# Designing a minibinder against ribosomal RNA large subunit methyltransferase H

The target, from Oscillospiraceae: MLSIELWCVGGLKESYWKAACTEYSKRLGAWANVTVHELREQPLPKDVSPLQIEMSLRAEGVRLLAALPKDACVTALCVEGREMDSGALAQTLDRRMTGGQSRFCYVIGGSHGLSAEVKARADEKFSLSRMTMPHMLARVFLLEQLYRAISILHGANYHK

The starting 92-residue binder: MSKDEEILELVGFEFPINLGGKTRELAAADYDEDEKILYASVLTKENIAESENEKEAKKLLKKLGFDADVKAKAIKLKGLNMYVLVIMAKIN

Predicted starting complex, target first:
């Protein structure tokens, strides 16, 4: 069974984010076991230094590294990652699944991104867009894009 | 000083010295007060034996006054050409 796990720093506060994630998780659930894991984002003061940001990211990162399965295909969402169209994302998933992988973990950082260690653990780095977006929207967007990519692999007429 | 701060301070000093081989530094530490789980990582260029470092971390924590059940996970960080030893210690 295909397993898709989202590992998110921060939760969804508004009902419309929760509803959107539920809907797209349900659609993706036709082909995959979808699980979302939320880790507490460490609050930072307004006048935070770059060192304080780095230390906060590293603390979030150690919890992620502890929890991420060693045998999963881990993809980190980050701006320096590979930009892919829907076909390329589908091909990437297909290649990994044909290679015997069935557990895919997608890591979404909080307000300040992900630690260098988490990015270095990742098997792939993926950029949803050059545009900046809040992690709540990134979660919804990712779920939709995974559904679209898997629909392409199954020959569905969703992607236009 | 809270127990959280005491544990993190001690780990920050002792774990880099005693875990992860000779070329190492503390990458991070965080304490989950609700679950009583200490998370720590040590970066090194050396491959790391998990079970030996579980035993050593347990000994270090006991020496510092903390009785813990320890698990260790060694991860190759391909992008950095390094290893991270992740320590998860349940404080009793």
């Amino acid at each position: 069974m295909l397993s898709i796990e989202l590992w998110c720093v921060g939760g969804l506060k508004e009902s419309y984010w929760k509803a959107a994630c539920t809907e797209y998780s349900k659609r993706l659930g036709a082909w995959a076991n979808v699980t979302v894991h939320e880790l507490r984002e460490q609050p930072l003061p307004k006048d935070v230094s770059p060192l304080q940001i780095e230390m906060s990211l590293r603390a979030e990162g150690v919890r992620l590294l502890a929890a991420l399965p060693k045998d999963a295909c881990v993809t980190a969402l980050c701006v320096e990652g590979r930009e892919m169209d829907s076909g390329a994302l589908a091909q990437t998933l297909d290649r990994r699944m044909t290679g015997g992988q069935s557990r895919f973990c997608y890591v979404i950082g909080g307000s300040h991104g992900l630690s260098a260690e988490v990015k270095a653990r990742a098997d792939e780095k993926f950029s949803l867009s050059r545009m900046t977006m809040p992690h709540m929207l990134a979660r919804v967007f990712l779920l939709e894009q995974l559904y679209r990519a898997i629909s392409i692999l199954h020959g569905a007429n969703y992607h236009k | 000083m809270s127990k959280d701060e005491e544990i993190l301070e001690l780990v920050g000093f002792e774990f880099p010295i005693n875990l992860g081989g000779k070329t190492r530094e503390l990458a991070a530490a965080d304490y989950d007060e609700d679950e009583k789980i200490l998370y720590a990582s040590v970066l090194t260029k050396e491959n790391i034996a998990e079970s030996e470092n579980e035993k050593e971390a347990k000994k270090l924590l006991k020496k510092l006054g903390f009785d813990a059940d320890v698990k260790a996970k060694a991860i190759k960080l391909k992008g950095l050409n390094m290893y991270v030893l992740v320590i998860m210690a349940k404080i009793n």

The site is mostly helical. The target's Val62, Leu65, Ala66 and Ala120 offer hydrophobic surface, bordered by Arg40, Arg58, Arg63, Lys70, Glu117, Arg121 and Asp123. The binder meets it mainly with a β-sheet.

All structures and binding outcomes here are computed predictions, not measurements. Each mutant is made from, and compared with, the incumbent, the best design so far.

## The sheet facing the target's Val62 and Arg63

Does S41V+M88N weaken or strengthen binding to the target?

Prediction: It weakens it greatly. The binder's Ser41, on strand 3, only grazes the target's Val62, while Met88, on strand 5, rests against Ala66. The mutant has no reliable pose, so its contacts are unknown. Shorter, polar asparagine may cover Ala66 poorly, but valine could also be responsible.

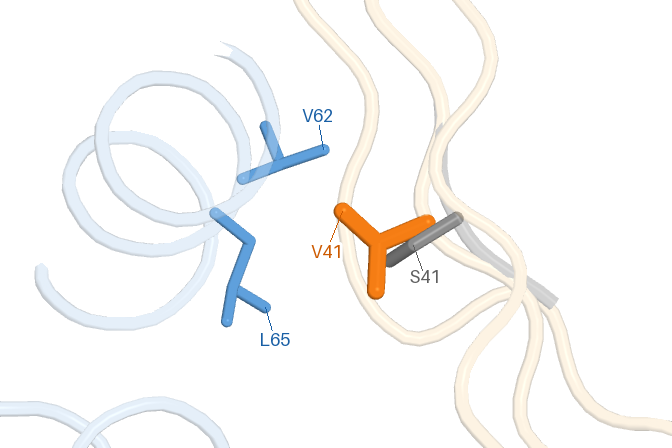
S41V overlaid on the incumbent's pose near Val62 and Leu65, with the old side chain gray, the new one orange and target residues blue. Dashes in these pictures mark polar contacts in a single prediction; the description keeps to bonds found in a majority of the models.

Does D32Y+S41M bring about stronger binding than the incumbent's?

Prediction: No, binding weakens sharply, and the model cannot place the mutant with confidence. The binder's Asp32, on strand 2, forms a salt bridge with the target's Arg63, which neutral tyrosine cannot replace. Methionine also adds bulk near the target's Val62. Either change could explain the loss.

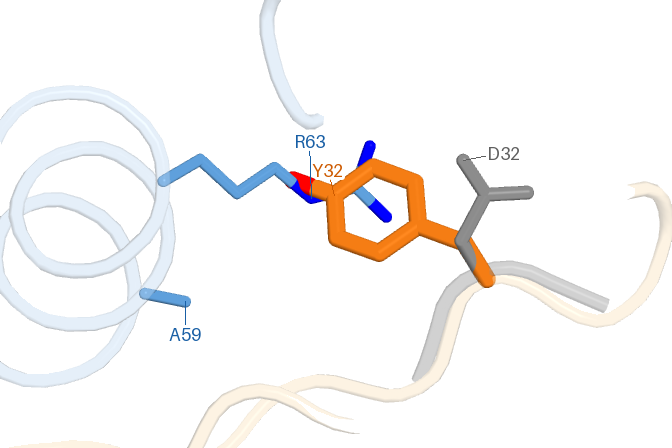
D32Y overlaid on the incumbent's pose beside the target's Ala59 and Arg63.

Good or bad for binding: A29P+D32Q+L43I?

Prediction: Very bad, with no dependable pose. Glutamine again removes the charge facing the target's Arg63. Proline takes a backbone NH out of strand 2, where the binder's Ala29 skims the target's Ala59, and isoleucine reshapes the strand 3 side chain lying against Glu117. The shared loss of Asp32 suggests that its charge matters, though neither mutant isolates it.

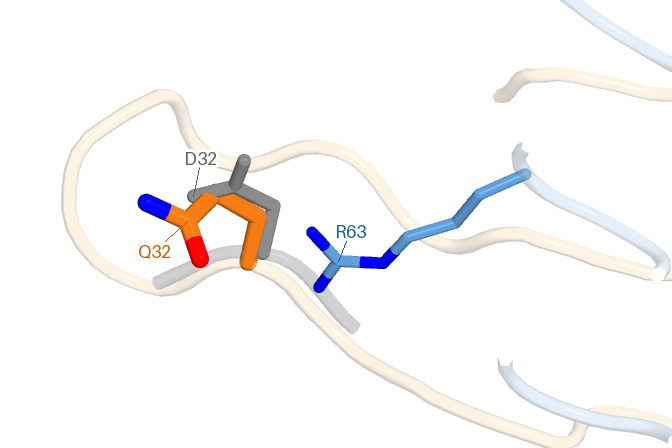
D32Q overlaid on the incumbent's pose beside the target's Arg63.

## The flanks at the target's Arg58 and Ala120

Could F15K+L80W+V86I give the binder a tighter hold on the target?

Prediction: Yes, a tighter hold. In the binder's loop after strand 4, Leu80 touches the target's Ala120, whereas tryptophan also spreads over Ala116 and Glu117. On strand 5, isoleucine keeps valine's contact with the target's Ala66 and reaches Leu65. Binder position 15 has no lasting contact either way. Wider hydrophobic coverage plausibly explains the gain, and all three substitutions carry forward.

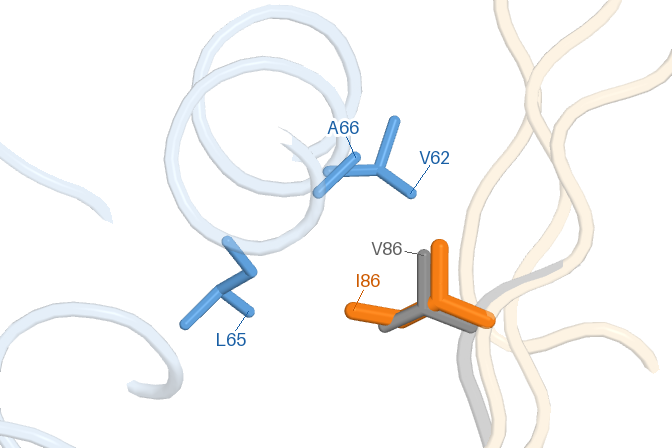
V86I beside the target's Val62, Leu65 and Ala66.

Does A27E+K78P compromise binding?

Prediction: No, binding is intact and about level. On strand 2, the binder's Ala27 hardly reaches the target's Arg58. Glutamate forms a salt bridge and a backbone hydrogen bond with it, but also approaches the like-charged Glu117. In the loop, proline gives up Lys78's salt bridge to the target's Asp123 and packs against Arg121, removing a positive charge from beside it. Gains and losses may cancel, and the incumbent stays.

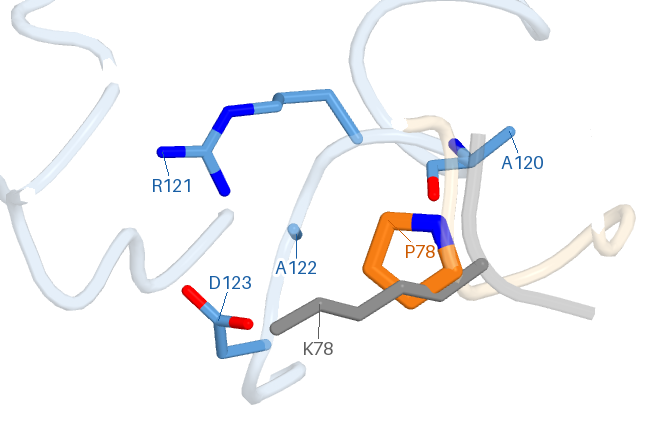
K78P beside the target's Ala120, Arg121 and Asp123.

Does A27E+I75V weaken or strengthen binding to the target?

Prediction: It strengthens it. The binder's Glu27 again pairs with the target's Arg58, this time with Lys78 retained. On strand 4, Ile75 lies against the target's Leu65, while the smaller valine meets Arg121. The binder's Lys73 and Gly79 gain hydrogen bonds to the target backbone at Leu65 and Ala120, respectively, so this edge may sit more snugly. Neither substitution is tested alone, and both enter the incumbent.

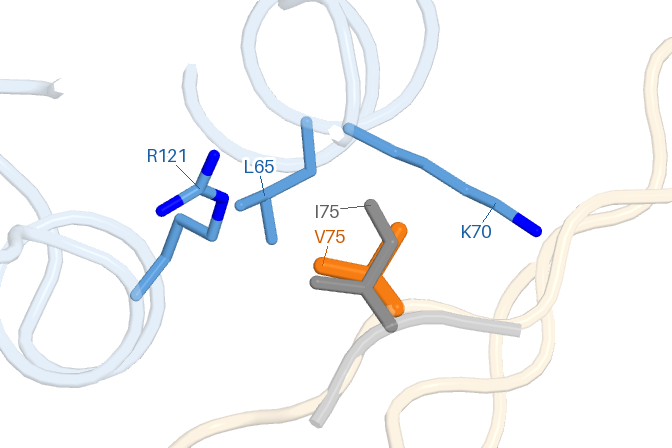
I75V among the target's Leu65, Lys70 and Arg121.

Does E27R+L77Y+G79L bring about stronger binding than the incumbent's?

Prediction: No, binding becomes far weaker. Arginine at binder position 27 forms a salt bridge with the target's Glu117, but faces Arg58 with a like charge. Tyrosine on strand 4 keeps Leu77's contacts with the target's Glu117 and Ala120 but loses Arg121. Leu79 lacks glycine's backbone bond to Ala120, and the binder's Trp80 loses its packing too. The added bulk may lift the loop away.

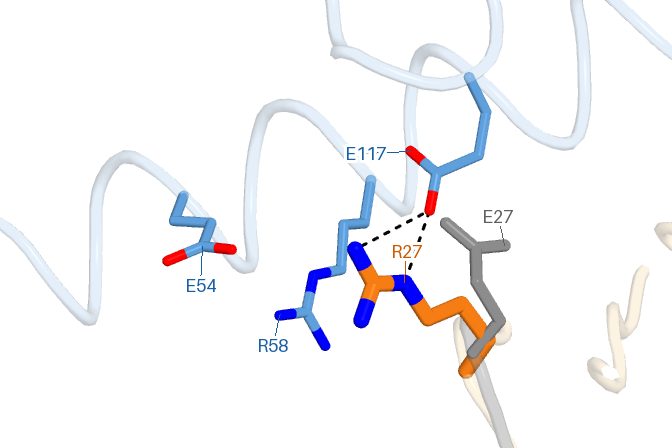
E27R among the target's Glu54, Arg58 and Glu117.

Good or bad for binding: D34E+W80K?

Prediction: Neither good nor bad. The binder's loop residue Asp34 forms a salt bridge with the target's Arg40, which the longer glutamate only brushes. Lys80 keeps just the Ala120 part of tryptophan's footprint, while the binder's Lys78 gains a backbone bond to Ala120 and Gly79 loses one. Neither that salt bridge nor the large ring appears essential. The incumbent is unchanged.

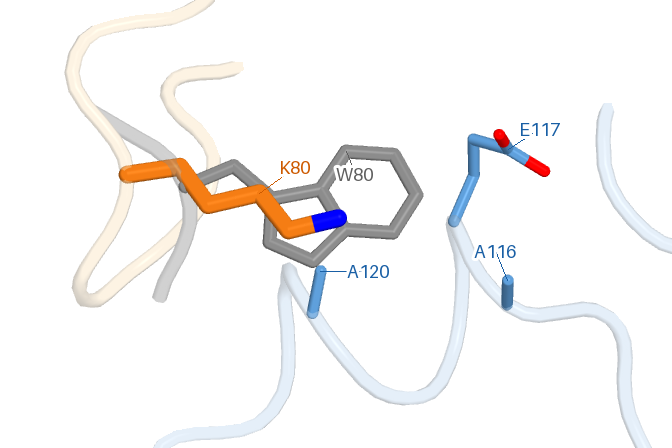
W80K beside the target's Ala116, Glu117 and Ala120.

Could E14H+G79A give the binder a tighter hold on the target?

Prediction: Yes, the hold tightens. The binder's Ala79 keeps glycine's backbone hydrogen bond to the target's Ala120 and adds a methyl group against it. Lys78 also bonds to that backbone, and the binder's Glu27 no longer crowds the target's Glu117. On strand 1, Glu14 grazes the target's Met55, while histidine has no lasting contact. The loop's closer fit is a likely but unproven cause. Both substitutions are kept.

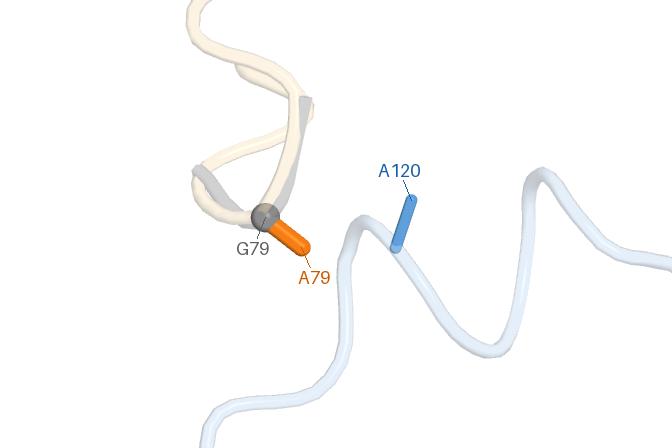
G79A beside the target's Ala120.

## Across the sheet, from the target's Arg40 to Arg121

Does E27A+D30E+L77S compromise binding?

Prediction: Yes, severely, leaving no trustworthy pose. The binder's Asp30, on strand 2, forms salt bridges with the target's Arg40 and Arg63 and a hydrogen bond with Gln42, an arrangement that longer glutamate may not fit. Serine lacks Leu77's hydrophobic bulk against the target's Glu117, Ala120 and Arg121. Ala27 cannot pair with Arg58, but earlier incumbents tolerate it, which points toward the other substitutions.

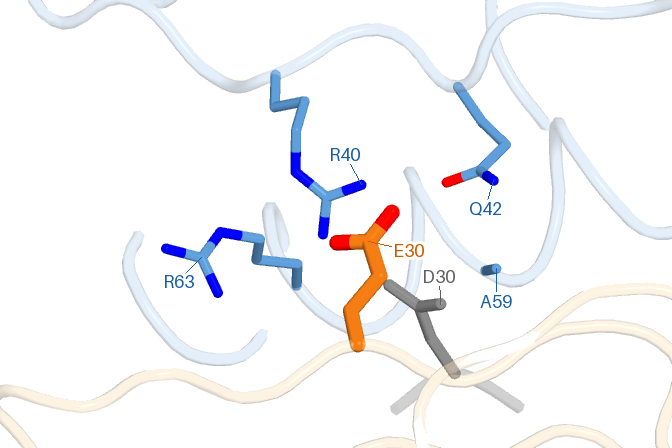
D30E among the target's Arg40, Gln42, Ala59 and Arg63.

Does W80E+M88N weaken or strengthen binding to the target?

Prediction: It weakens it. The binder's Glu80 keeps only the contact with the target's Ala120, as lysine does without evident cost, so negative charge near the target's Glu117 may be a problem. Meanwhile, Asn88 scarcely reaches the target's Ala66, where methionine packs, and the binder's Tyr39 loses that contact too. Poorer coverage of Ala66 would also fit the earlier mutant containing M88N.

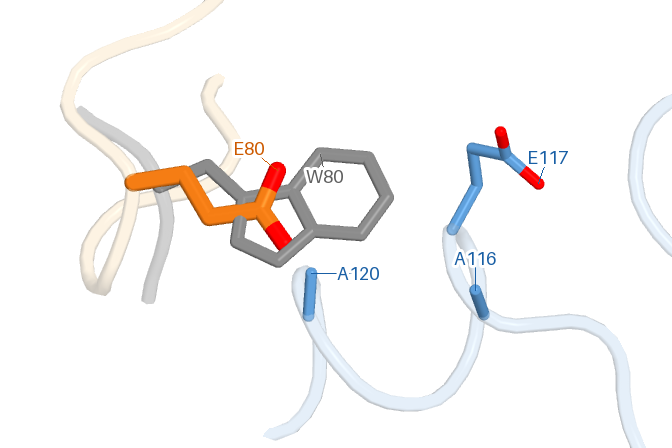
W80E beside the target's Ala116, Glu117 and Ala120.

Does A40Q+K78R bring about stronger binding than the incumbent's?

Prediction: No, binding falls steeply and the pose is uncertain. The binder's Ala40, on strand 3, barely meets the target's Val62, and a larger polar residue might disturb the sheet. Lys78 bonds to the target's Ala120 backbone and pairs with Asp123, both of which arginine could do in principle. The known contacts do not explain so large a loss.

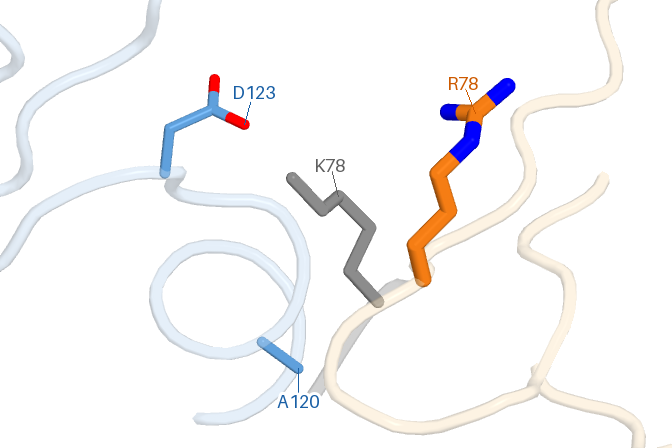
K78R overlaid on the incumbent's pose beside the target's Ala120 and Asp123.

Good or bad for binding: V75Y+I86A+M88Q?

Prediction: Very bad, and no convincing pose emerges. In the incumbent, Val75 rests against the target's Arg121, Ile86 against Leu65 and Ala66, and Met88 against Ala66. Tyrosine may be too large, alanine too small and glutamine too polar to preserve this hydrophobic layer, though their effects cannot be separated.

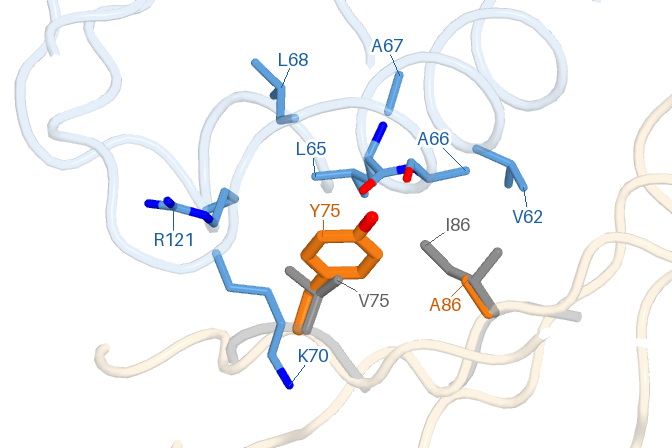
V75Y+I86A overlaid on the incumbent's pose near the target's Val62, Leu65, Ala66 and Arg121.

Could E27P+K73R+A79L give the binder a tighter hold on the target?

Prediction: No, a much looser hold. The binder's Pro27 hydrogen-bonds through its backbone to the target's Arg58 but loses the salt bridge and may strain strand 2. On strand 4, arginine keeps Lys73's bonds to the target backbone at Ala66 and Leu68, loses the one at Leu65, and brings like charge close to Lys70. Leu79 retains alanine's contacts with the target's Ala120, so contacts give no reason to blame it.

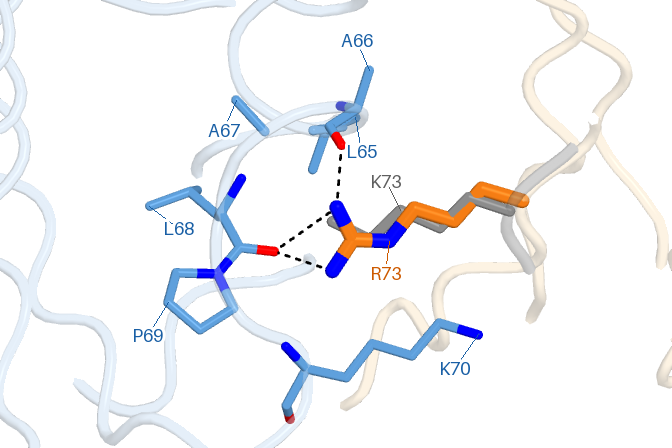
K73R beside the target's Leu65, Ala66, Leu68 and Lys70.

Does D32M+L77F compromise binding?

Prediction: Yes, heavily, and the mutant cannot be placed reliably. Methionine cannot reproduce the salt bridge between the binder's Asp32 and the target's Arg63. Phenylalanine puts a rigid ring where Leu77 fits against the target's Glu117, Ala120 and Arg121. Every mutant altering either position fares far worse, though always with other substitutions present.

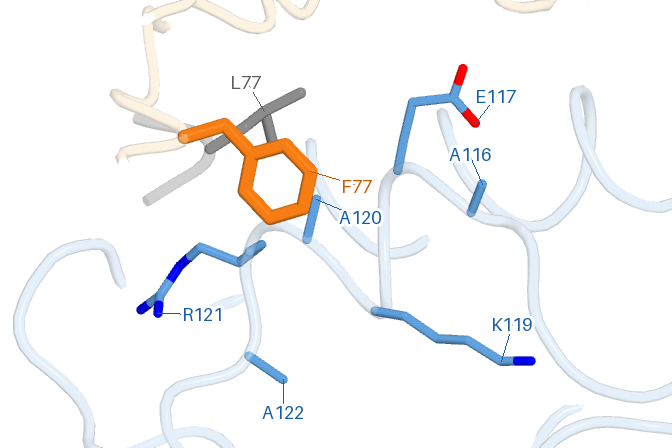
L77F overlaid on the incumbent's pose near the target's Glu117, Ala120 and Arg121.

## The whole interface

The best design carries E14H+F15K+A27E+I75V+G79A+L80W+V86I. It is predicted to bind far better than the starting design, with a confidently modelled interface.

Its sequence: MSKDEEILELVGFHKPINLGGKTRELEAADYDEDEKILYASVLTKENIAESENEKEAKKLLKKLGFDADVKAKAVKLKAWNMYVLIIMAKIN

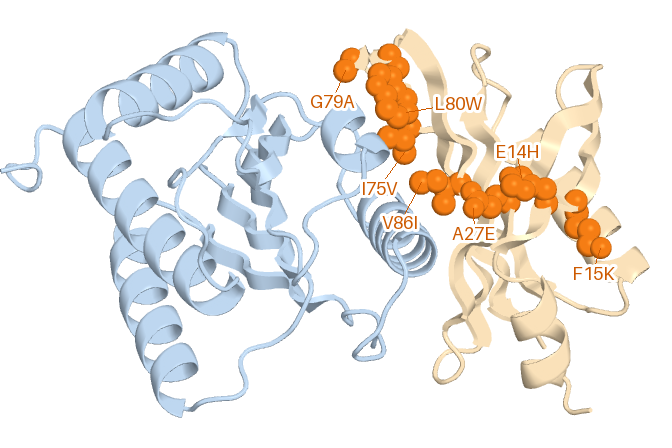
The final complex, with the target pale blue, the binder pale orange and side chains that differ from the start as orange spheres.

The predictions favor a binder with acidic side chains along strand 2: Glu27 for the target's Arg58, Asp30 for Arg40 and Arg63, and Asp32 for Arg63. In the middle, they favor hydrophobic coverage of the target's Val62, Leu65 and Ala66 by the binder's Ala29, Tyr39, Ile86 and Met88. The binder's Lys73 bonds to the target backbone where that helix ends, and Glu50 pairs with the target's Lys70.

Around the target's Ala120 and Arg121, modest aliphatic residues are favored at binder positions 75, 77 and 79, here valine, leucine and alanine. The binder's Lys78 pairs with the target's Asp123, and the loop backbone bonds to Ala120. Binder position 80 appears to accept tryptophan or lysine.

Since every mutant combines substitutions, the cautions are tentative. The predictions argue against neutralizing the binder's Asp32, replacing Leu77 with an aromatic or small polar residue, making position 88 polar, or putting proline in strand 2. They also disfavor an acid at position 80 and larger side chains at positions 40 and 41.